How can a binder grip a surface made mostly of loops, where oily side chains lie beside acidic ones? Covering the oily groups releases water, but covering a charge without giving it a partner is costly. This site, on bacterial ureidoglycolate lyase, poses that problem to a nanobody. All structures and outcomes here are model predictions, and experiments might find otherwise.

Target: MSQPITLTIEPLTQTAFAPYGDVIETEDRDSMPMNAGMAQRFHALADVDVIGEEGRGIISLVEAKLFEMPKTVTFVERHPLGSQAFIPMDDTPFLVVVAPPTDKVDLNQMKAFITNGRQGINYHRGTWHHVLLTPFAPMRFICVDRAGKGNNCEEFWFSEGEQPYLSQS

Starting nanobody: QVQLQESGGGLVQAGGSLRLSCAASGSTSGILAMGWYRQAPGKQRELVAVIYRRNPDYADSVKGRFTISRDNAKNTVYLQMDSLRPEDTAVYYCNAAVLEGRLRYYWGQGTQVTVSS

Folding the sequences together gives this model.
């Protein structure tokens, strides 16, 4: 590995996030009426992708504490047997760091994003990601991912001198 | 593009109080959150408090003793520090998280707080 990269933290958009996953939002998304027009359904914003023995989709709640912004990305992880959605239960922005779901972490395609308070995310199966970053408030998320047999967590730890920097300037 | 100026530090006896102020100037419209960090000699800088809109939160070590508040009209954040302890001795830094095409953090120069026993 040569020199560590610097990641700028940019606003989350569907177009920018497409290599990594889905943005769960209603702005500029198709919808259909339901309940005699008393509700709007934003259909299929993400698929719950589950593979492997005894795999099934599950719903969990995640309580994230206030998390001080790190200077560097120390590691990423991925879930090779399923997608993983995080849908915030409040209007506070949070941040994500991702790389595409390639066998090795592709440093040239690593990105960092900040949500706008109205967005959730779904990592596609195998997307490399850092932990959720919640630097503005404690947050609660609905998490939709896989339960089942097999190893559904792979980690990649950067060497101390090669950790990507999170630009804060 | 955003400048932060802290004030209100000083020397105080244990059990005493101080109020820090941080005024933001420049291009302030993109400020998402403001907060306070501190750094004691030989230690890493650590978060003390943050406020997003009207929602404050605190490090465990200061909960119940410190209060962060924000005057949006003045673009100023305050840290009221009560029941001060010698371990609160540090340089206190104001910071602001600002969205201006990307997320940036701006920092003040710091203000010394010294709590004597």
């Amino acid at each position: 590995m040569s020199q560590p990269i610097t990641l700028t933290i940019e606003p989350l958009t569907q177009t920018a996030f497409a290599p990594y996953g889905d943005v769960i939002e209603t702005e500029d998304r198709d919808s259909m009426p339901m309940n005699a027009g008393m509700a709007q359904r934003f259909h299929a914003l993400a698929d719950v992708d589950v593979i492997g023995e005894e795999g099934r989709g599950i719903i969990s709640l995640v309580e994230a504490k206030l998390f001080e912004m790190p200077k560097t990305v120390t590691f990423v992880e991925r879930h090779p047997l399923g997608s993983q959605a995080f849908i915030p239960m409040d209007d506070t922005p949070f941040l994500v760091v991702v790389a595409p779901p390639t066998d090795k972490v592709d440093l040239n395609q690593m990105k960092a994003f900040i949500t706008n308070g109205r967005q959730g995310i779904n990592y596609h199966r195998g997307t490399w990601h850092h932990v959720l970053l919640t630097p503005f408030a404690p947050m609660r998320f609905i998490c939709v991912d896989r339960a089942g047999k097999g190893n559904n967590c792979e980690e990649f730890w950067f060497s101390e001198g090669e950790q990507p920097y999170l630009s804060q300037s | 593009q955003v400048q932060l100026q802290e004030s209100g530090g000083g020397l105080v006896q244990a059990g005493g109080s101080l109020r820090l102020s941080c005024a933001a100037s420049g291009s302030t419209s993109g400020i998402l959150a403001m907060g306070w960090y501190r750094q004691a000699p030989g230690k890493q800088r650590e978060l003390v408090a943050v406020i997003y809109r009207r929602n404050p939160d605190y490090a465990d070590s200061v909960k119940g003793r410190f209060t962060i508040s924000r005057d949006n009209a003045k673009n100023t954040v305050y840290l009221q520090m009560d029941s001060l302890r010698p371990e609160d001795t540090a340089v206190y830094y104001c910071n602001a998280a600002v969205l201006e095409g990307r997320l940036r953090y701006y920092w003040g120069q710091g203000t010394q707080v010294t709590v004597s026993s």

Numbering runs sequentially along each chain, without an antibody scheme. At the start, the binder's CDR3 loop lies against the target's Ile9, Ile114 and Gln168, while CDR2 reaches Leu66 and the stretch from Asp91 to Pro93. Every replacement is made in the binder, and each variant is compared with the incumbent, the best design so far.

Problem: In CDR2, Arg53 forms a salt bridge with the target's Asp91; in CDR3, Arg104 rests on its Ser169. Is the R53K, R104H variant predicted to improve on the incumbent?

Solution: No, it is a step backward. Lys53 keeps the bridge, but His104 only grazes the target's Gln168 and Ser169. The binder's Arg102 also loses its backbone hydrogen bond to Ser169, and its Leu103 leaves the target's Phe136. The shorter histidine may unsettle CDR3.

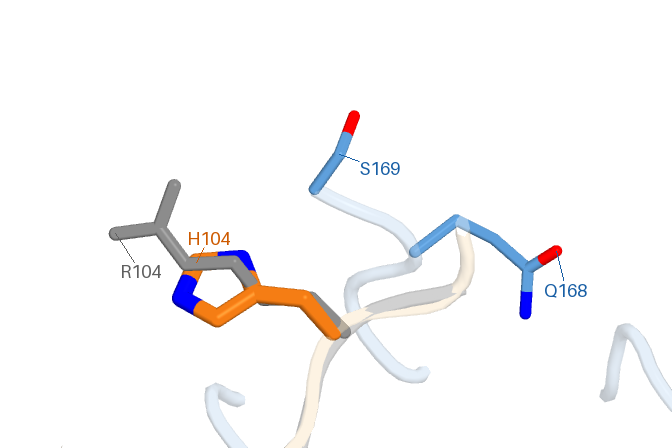
R104H beside Gln168 and Ser169, with the old side chain gray, the new one orange and target residues blue. Throughout, dashed lines are the polar contacts of just the one model drawn; a bond that most other predictions lack is treated as absent in the text.

Problem: R53K again alters the partner of the target's Asp91, now alongside R54T at a CDR2 position with no steady contact. Is predicted binding weaker or stronger?

Solution: Stronger, and both replacements are carried forward. Lys53 holds the bridge and Thr54 makes no lasting contact, so the contacts do not explain the gain, and neither replacement can claim it alone. Lysine's presence here does make R104H the likelier cause of the previous setback.

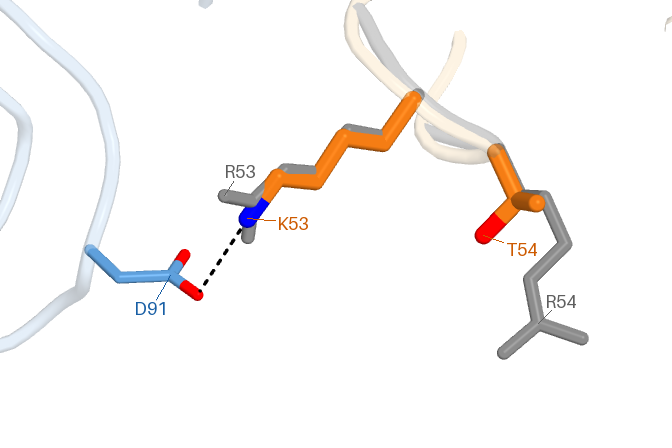
R53K and R54T, with the target's Asp91.

Problem: Asp57 in CDR2 lies against the target's Leu66 and Pro138. If we swap in D57S, does the modelled hold change?

Solution: Yes, the binder holds on better, and this variant becomes the incumbent. Ser57 keeps only the Leu66 contact. A carboxylate beside nonpolar residues probably sheds water without compensation, a cost that small, neutral serine reduces.

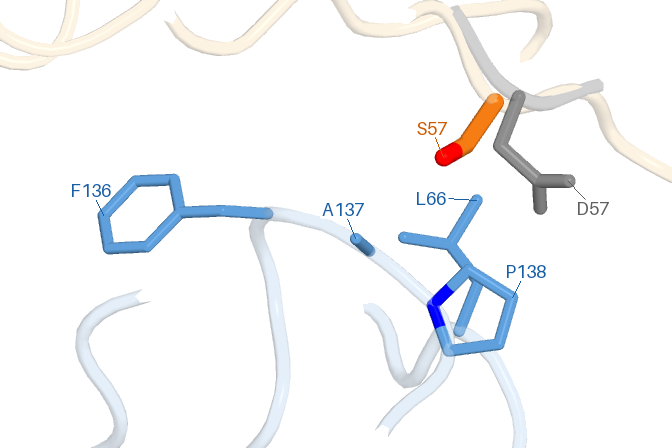
D57S near the target's Leu66 and Pro138.

Problem: Ser57 touches the target's Leu66. Leu103 in CDR3 nestles against its Ile9 and Ile114, with a backbone hydrogen bond to Ile9. Is predicted binding preserved with S57Y and L103D?

Solution: No, it is greatly reduced, and no reliable bound arrangement emerges. Aspartate would bring charge into an oily patch, while tyrosine might crowd position 57. Either could be responsible.

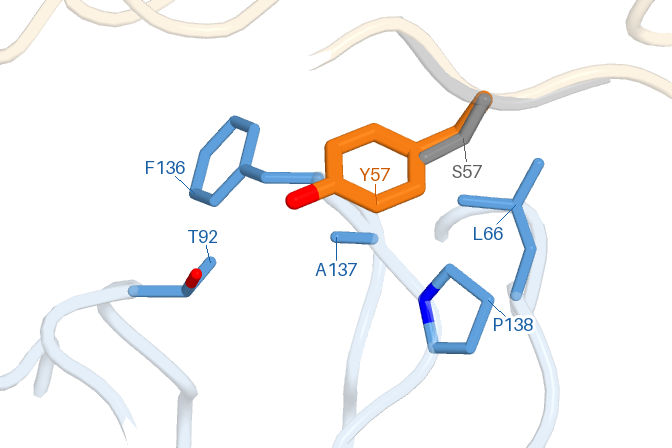
S57Y laid onto the earlier design's pose, near the target's Leu66, Ala137 and Pro138.

Problem: Tyr58 in CDR2 brushes the target's Leu66, and Leu99 in CDR3 brushes its Pro11 and Ile114. Which is predicted to bind more tightly, the Y58I, L99V variant or the incumbent?

Solution: Neither; they look equivalent, and the incumbent stays. Ile58 has no steady partner, Val99 remains marginal, and the binder's Leu32 settles onto the target's Pro93 and Phe136. Both replaced residues seem too peripheral to matter much.

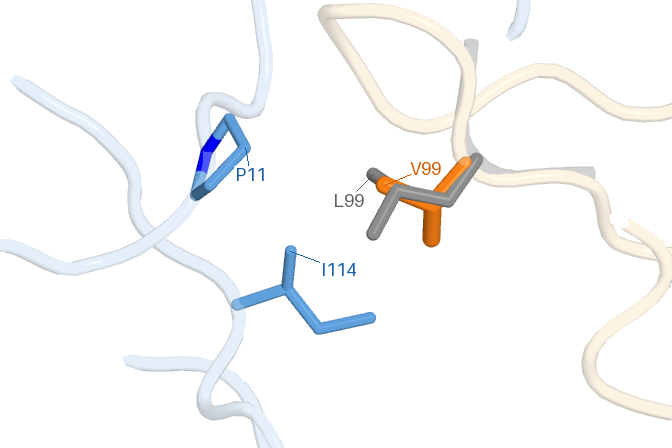
L99V beside the target's Pro11 and Ile114.

Problem: Leu32 in CDR1 only skims the target's Ile114. With L32V, does predicted binding drop?

Solution: No, it holds about steady, and the replacement is not kept. Val32 leans on the target's Phe136, perhaps trading one modest nonpolar contact for another.

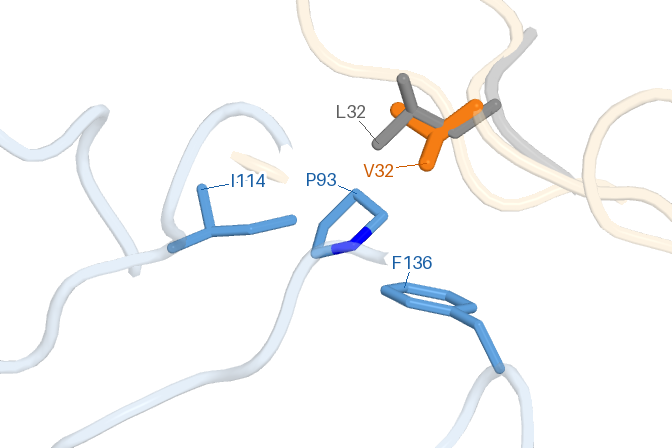
L32V among the target's Pro93, Ile114 and Phe136.

Problem: The binder's Ser57 and Arg104 touch the target's Leu66 and Ser169, respectively. Would S57P with R104G be a predicted improvement?

Solution: No, it falls behind. Pro57 adds contacts with the target's Ala137 and Pro138, and binder residues Lys53 and Leu99 press closer to Asp91 and Ile114. However, Gly104 scarcely reaches the target, and framework Tyr37 leaves the target's Glu68. As with histidine, losing Arg104 may hurt CDR3, though proline could also strain CDR2.

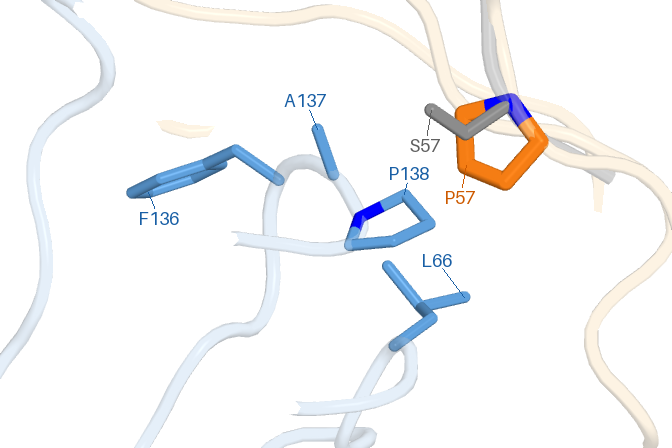
S57P near the target's Leu66, Ala137 and Pro138.

Problem: Leu32 skims the target's Ile114. Tyr105 in CDR3 lies against its Met69 and Gln168 and pairs backbones with Gln168. Do L32P and Y105N make predicted binding weaker or stronger?

Solution: Much weaker. Pro32 has no steady contact. Asn105 keeps the backbone pairing and adds a hydrogen bond to Gln168, but abandons Met69. The binder's Tyr52 and Lys53 also lose their bonds to the target's Asp91. Losing the ring, distorting CDR1, or both may shift the binder.

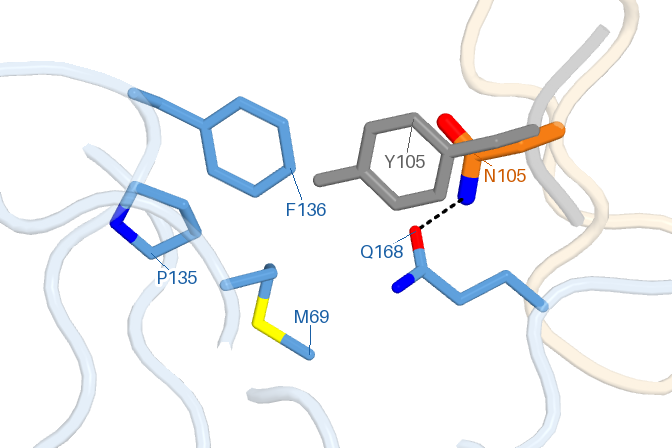
Y105N beside the target's Met69 and Gln168.

Problem: Tyr52 in CDR2 covers the target's Thr92 and Pro93 and hydrogen-bonds to the backbone of Asp91. Does Y52R change the computed hold?

Solution: Yes, the hold loosens. Yet Arg52 keeps those contacts, adds a salt bridge to Asp91 and reaches Ala137, while the binder's Leu103 gains contact with Phe136. A flat, rigid ring probably suits this surface better than a flexible charged chain, especially as Lys53 already pairs with Asp91.

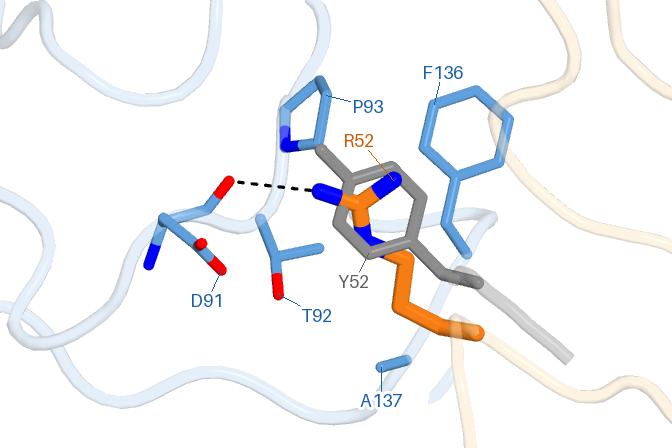
Y52R with the target's Asp91, Thr92 and Pro93.

Problem: Val50 in CDR2 sits against the target's Leu66 and Phe136, and Tyr105 against its Met69 and Gln168. Is binding expected to survive V50D and Y105L?

Solution: No, it falls sharply, and the variant has no dependable placement on the target. Burying aspartate between hydrophobic residues is a plausible cause, but the tyrosine ring disappears too, so the blame cannot be assigned.

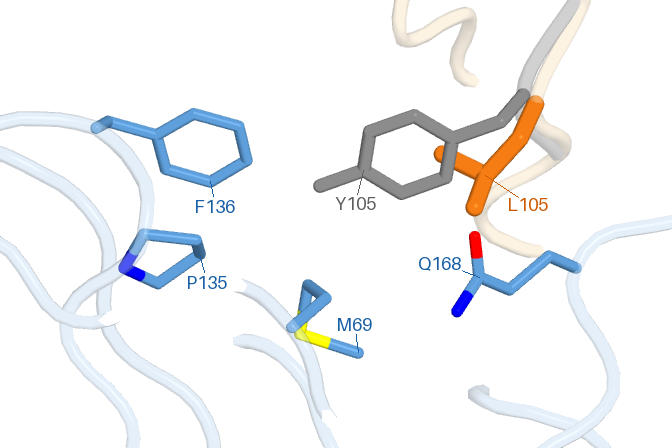
Y105L laid onto the earlier design's pose, near the target's Met69 and Gln168.

Problem: Consider Y52Q, again replacing the ring that covers the target's Thr92 and Pro93 and bonds to Asp91. Does the variant or the incumbent bind more tightly in the prediction?

Solution: The incumbent does. Gln52 hydrogen-bonds to Thr92 and touches Phe136, but gives up Pro93 and Asp91. A charged and a neutral substitute have now both fallen short, suggesting that the ring itself matters.

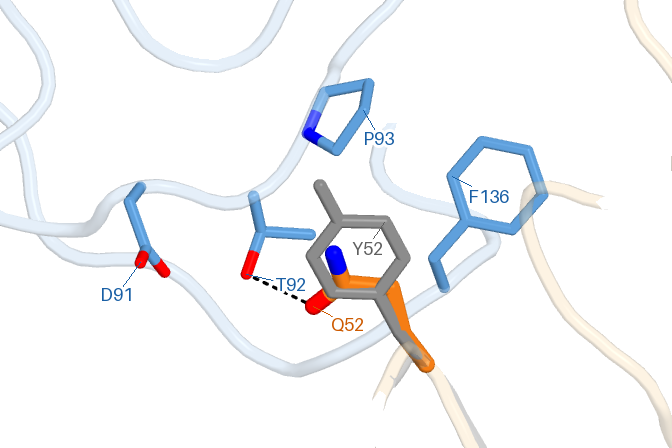
Y52Q among the target's Asp91, Thr92, Pro93 and Phe136.

Problem: Leu99 lightly touches the target's Pro11 and Ile114, while Leu103 fits against its Ile9 and Ile114. Does predicted binding drop with L99I and L103Y?

Solution: Yes, steeply. Ile99 now rests on Ile114, and Tyr103 keeps leucine's contacts, backbone bond included, while adding Phe136. Contacts alone do not explain this. Since valine seemed tolerated at 99, a bulky, hydroxyl-bearing ring at 103 is the likelier suspect, though it is not tested alone.

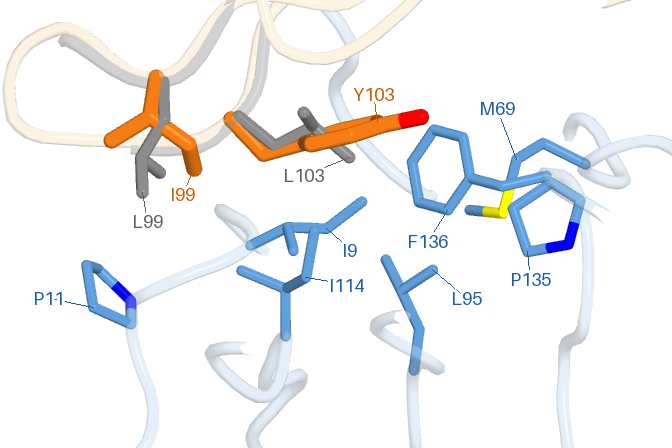
L103Y and L99I near the target's Ile9, Pro11, Ile114 and Phe136.

Problem: Y105I replaces the tyrosine lying on the target's Met69 and Gln168. Is this predicted to be an improvement?

Solution: No, it is a setback. Ile105 retains both contacts and the backbone pairing, yet the binder's Tyr52 and Lys53 lose their bonds to the target's Asp91, as in the asparagine variant. Tyrosine may help set the angle of the whole binder, which would fit the leucine variant too.

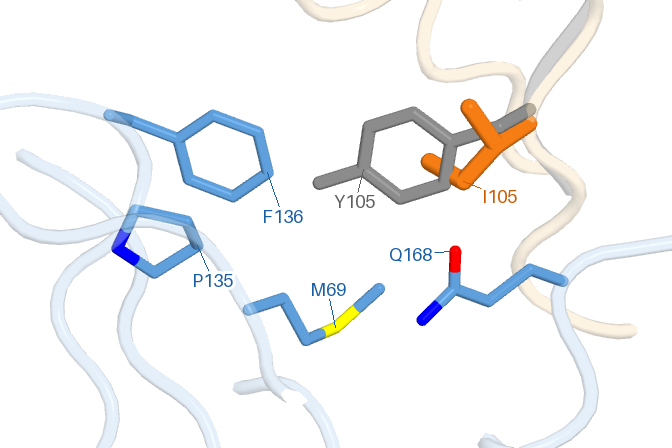
Y105I beside the target's Met69 and Gln168.

Problem: The binder's Leu32 and Tyr58 make glancing contact with the target's Ile114 and Leu66, respectively. With L32Y and Y58L, is modelled binding weaker or stronger?

Solution: Weaker. Tyr32 spreads over the target's Pro93, Ile114 and Phe136, while Leu58 finds no steady partner. Because isoleucine seemed tolerated at 58, crowding at 32 is the more plausible explanation, though unproven.

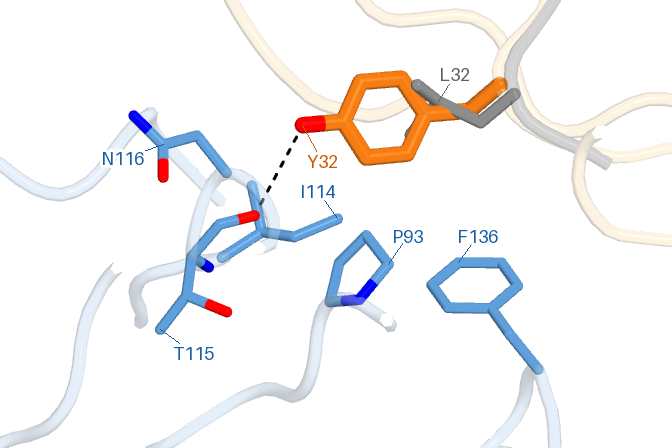
L32Y among the target's Pro93, Ile114 and Phe136.

Problem: Tyr58 just reaches the target's Leu66. If we swap in Y58R alone, does the predicted hold differ?

Solution: Not really, and the incumbent stays. Arg58 brushes Leu66 just as lightly, probably leaving its charge in water.

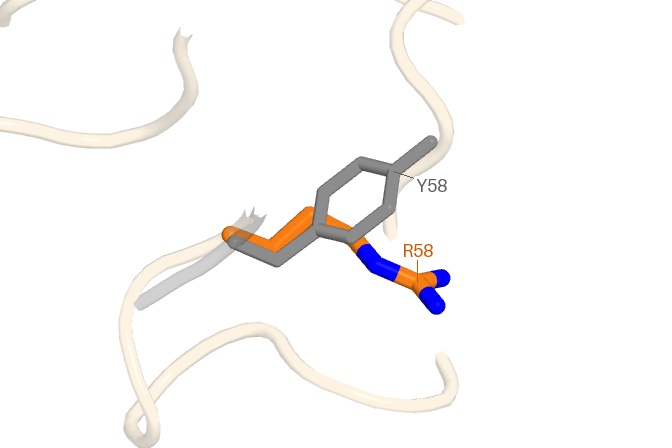
Y58R, with no target residue close enough to be drawn.

The best design overall carries R53K, R54T and D57S, and is predicted to bind far better than the start, with a confidently modelled interface.

Final nanobody: QVQLQESGGGLVQAGGSLRLSCAASGSTSGILAMGWYRQAPGKQRELVAVIYKTNPSYADSVKGRFTISRDNAKNTVYLQMDSLRPEDTAVYYCNAAVLEGRLRYYWGQGTQVTVSS

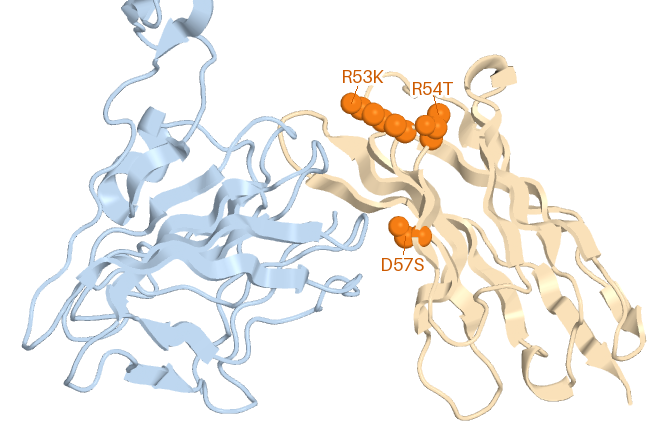
The final complex, with the target pale blue, the binder pale orange and side chains that differ from the start as orange spheres.

What, then, does this target want? The predictions favor compact nonpolar side chains on its oily patches: the binder's Ala33, Val50 and Ala97 against Phe136, Leu47 and Val50 against Leu66, and Leu103 against Ile9 and Ile114. The alanines and Leu47 are never varied, so their role rests on contacts alone.

They favor tyrosine at binder positions 52 and 105, the first over the target's Thr92 and Pro93, the second on Met69 and Gln168. A positive residue at 53 pairs with the target's Asp91, small neutral serine suits 57, and arginine seems worth keeping at 104. Backbone hydrogen bonds from binder residues 103 and 105 fasten CDR3 to Ile9 and Gln168, while position 58 appears permissive.

The predictions disfavor aspartate beside the oily patches, most clearly at 57 and, from paired replacements only, at 50 and 103. They also suggest caution with proline at 32 or 57 and large rings at 32, 57 or 103. Added contacts repeatedly fail to improve predicted binding, so the fit and chemistry of each side chain appear to matter more than how much it touches.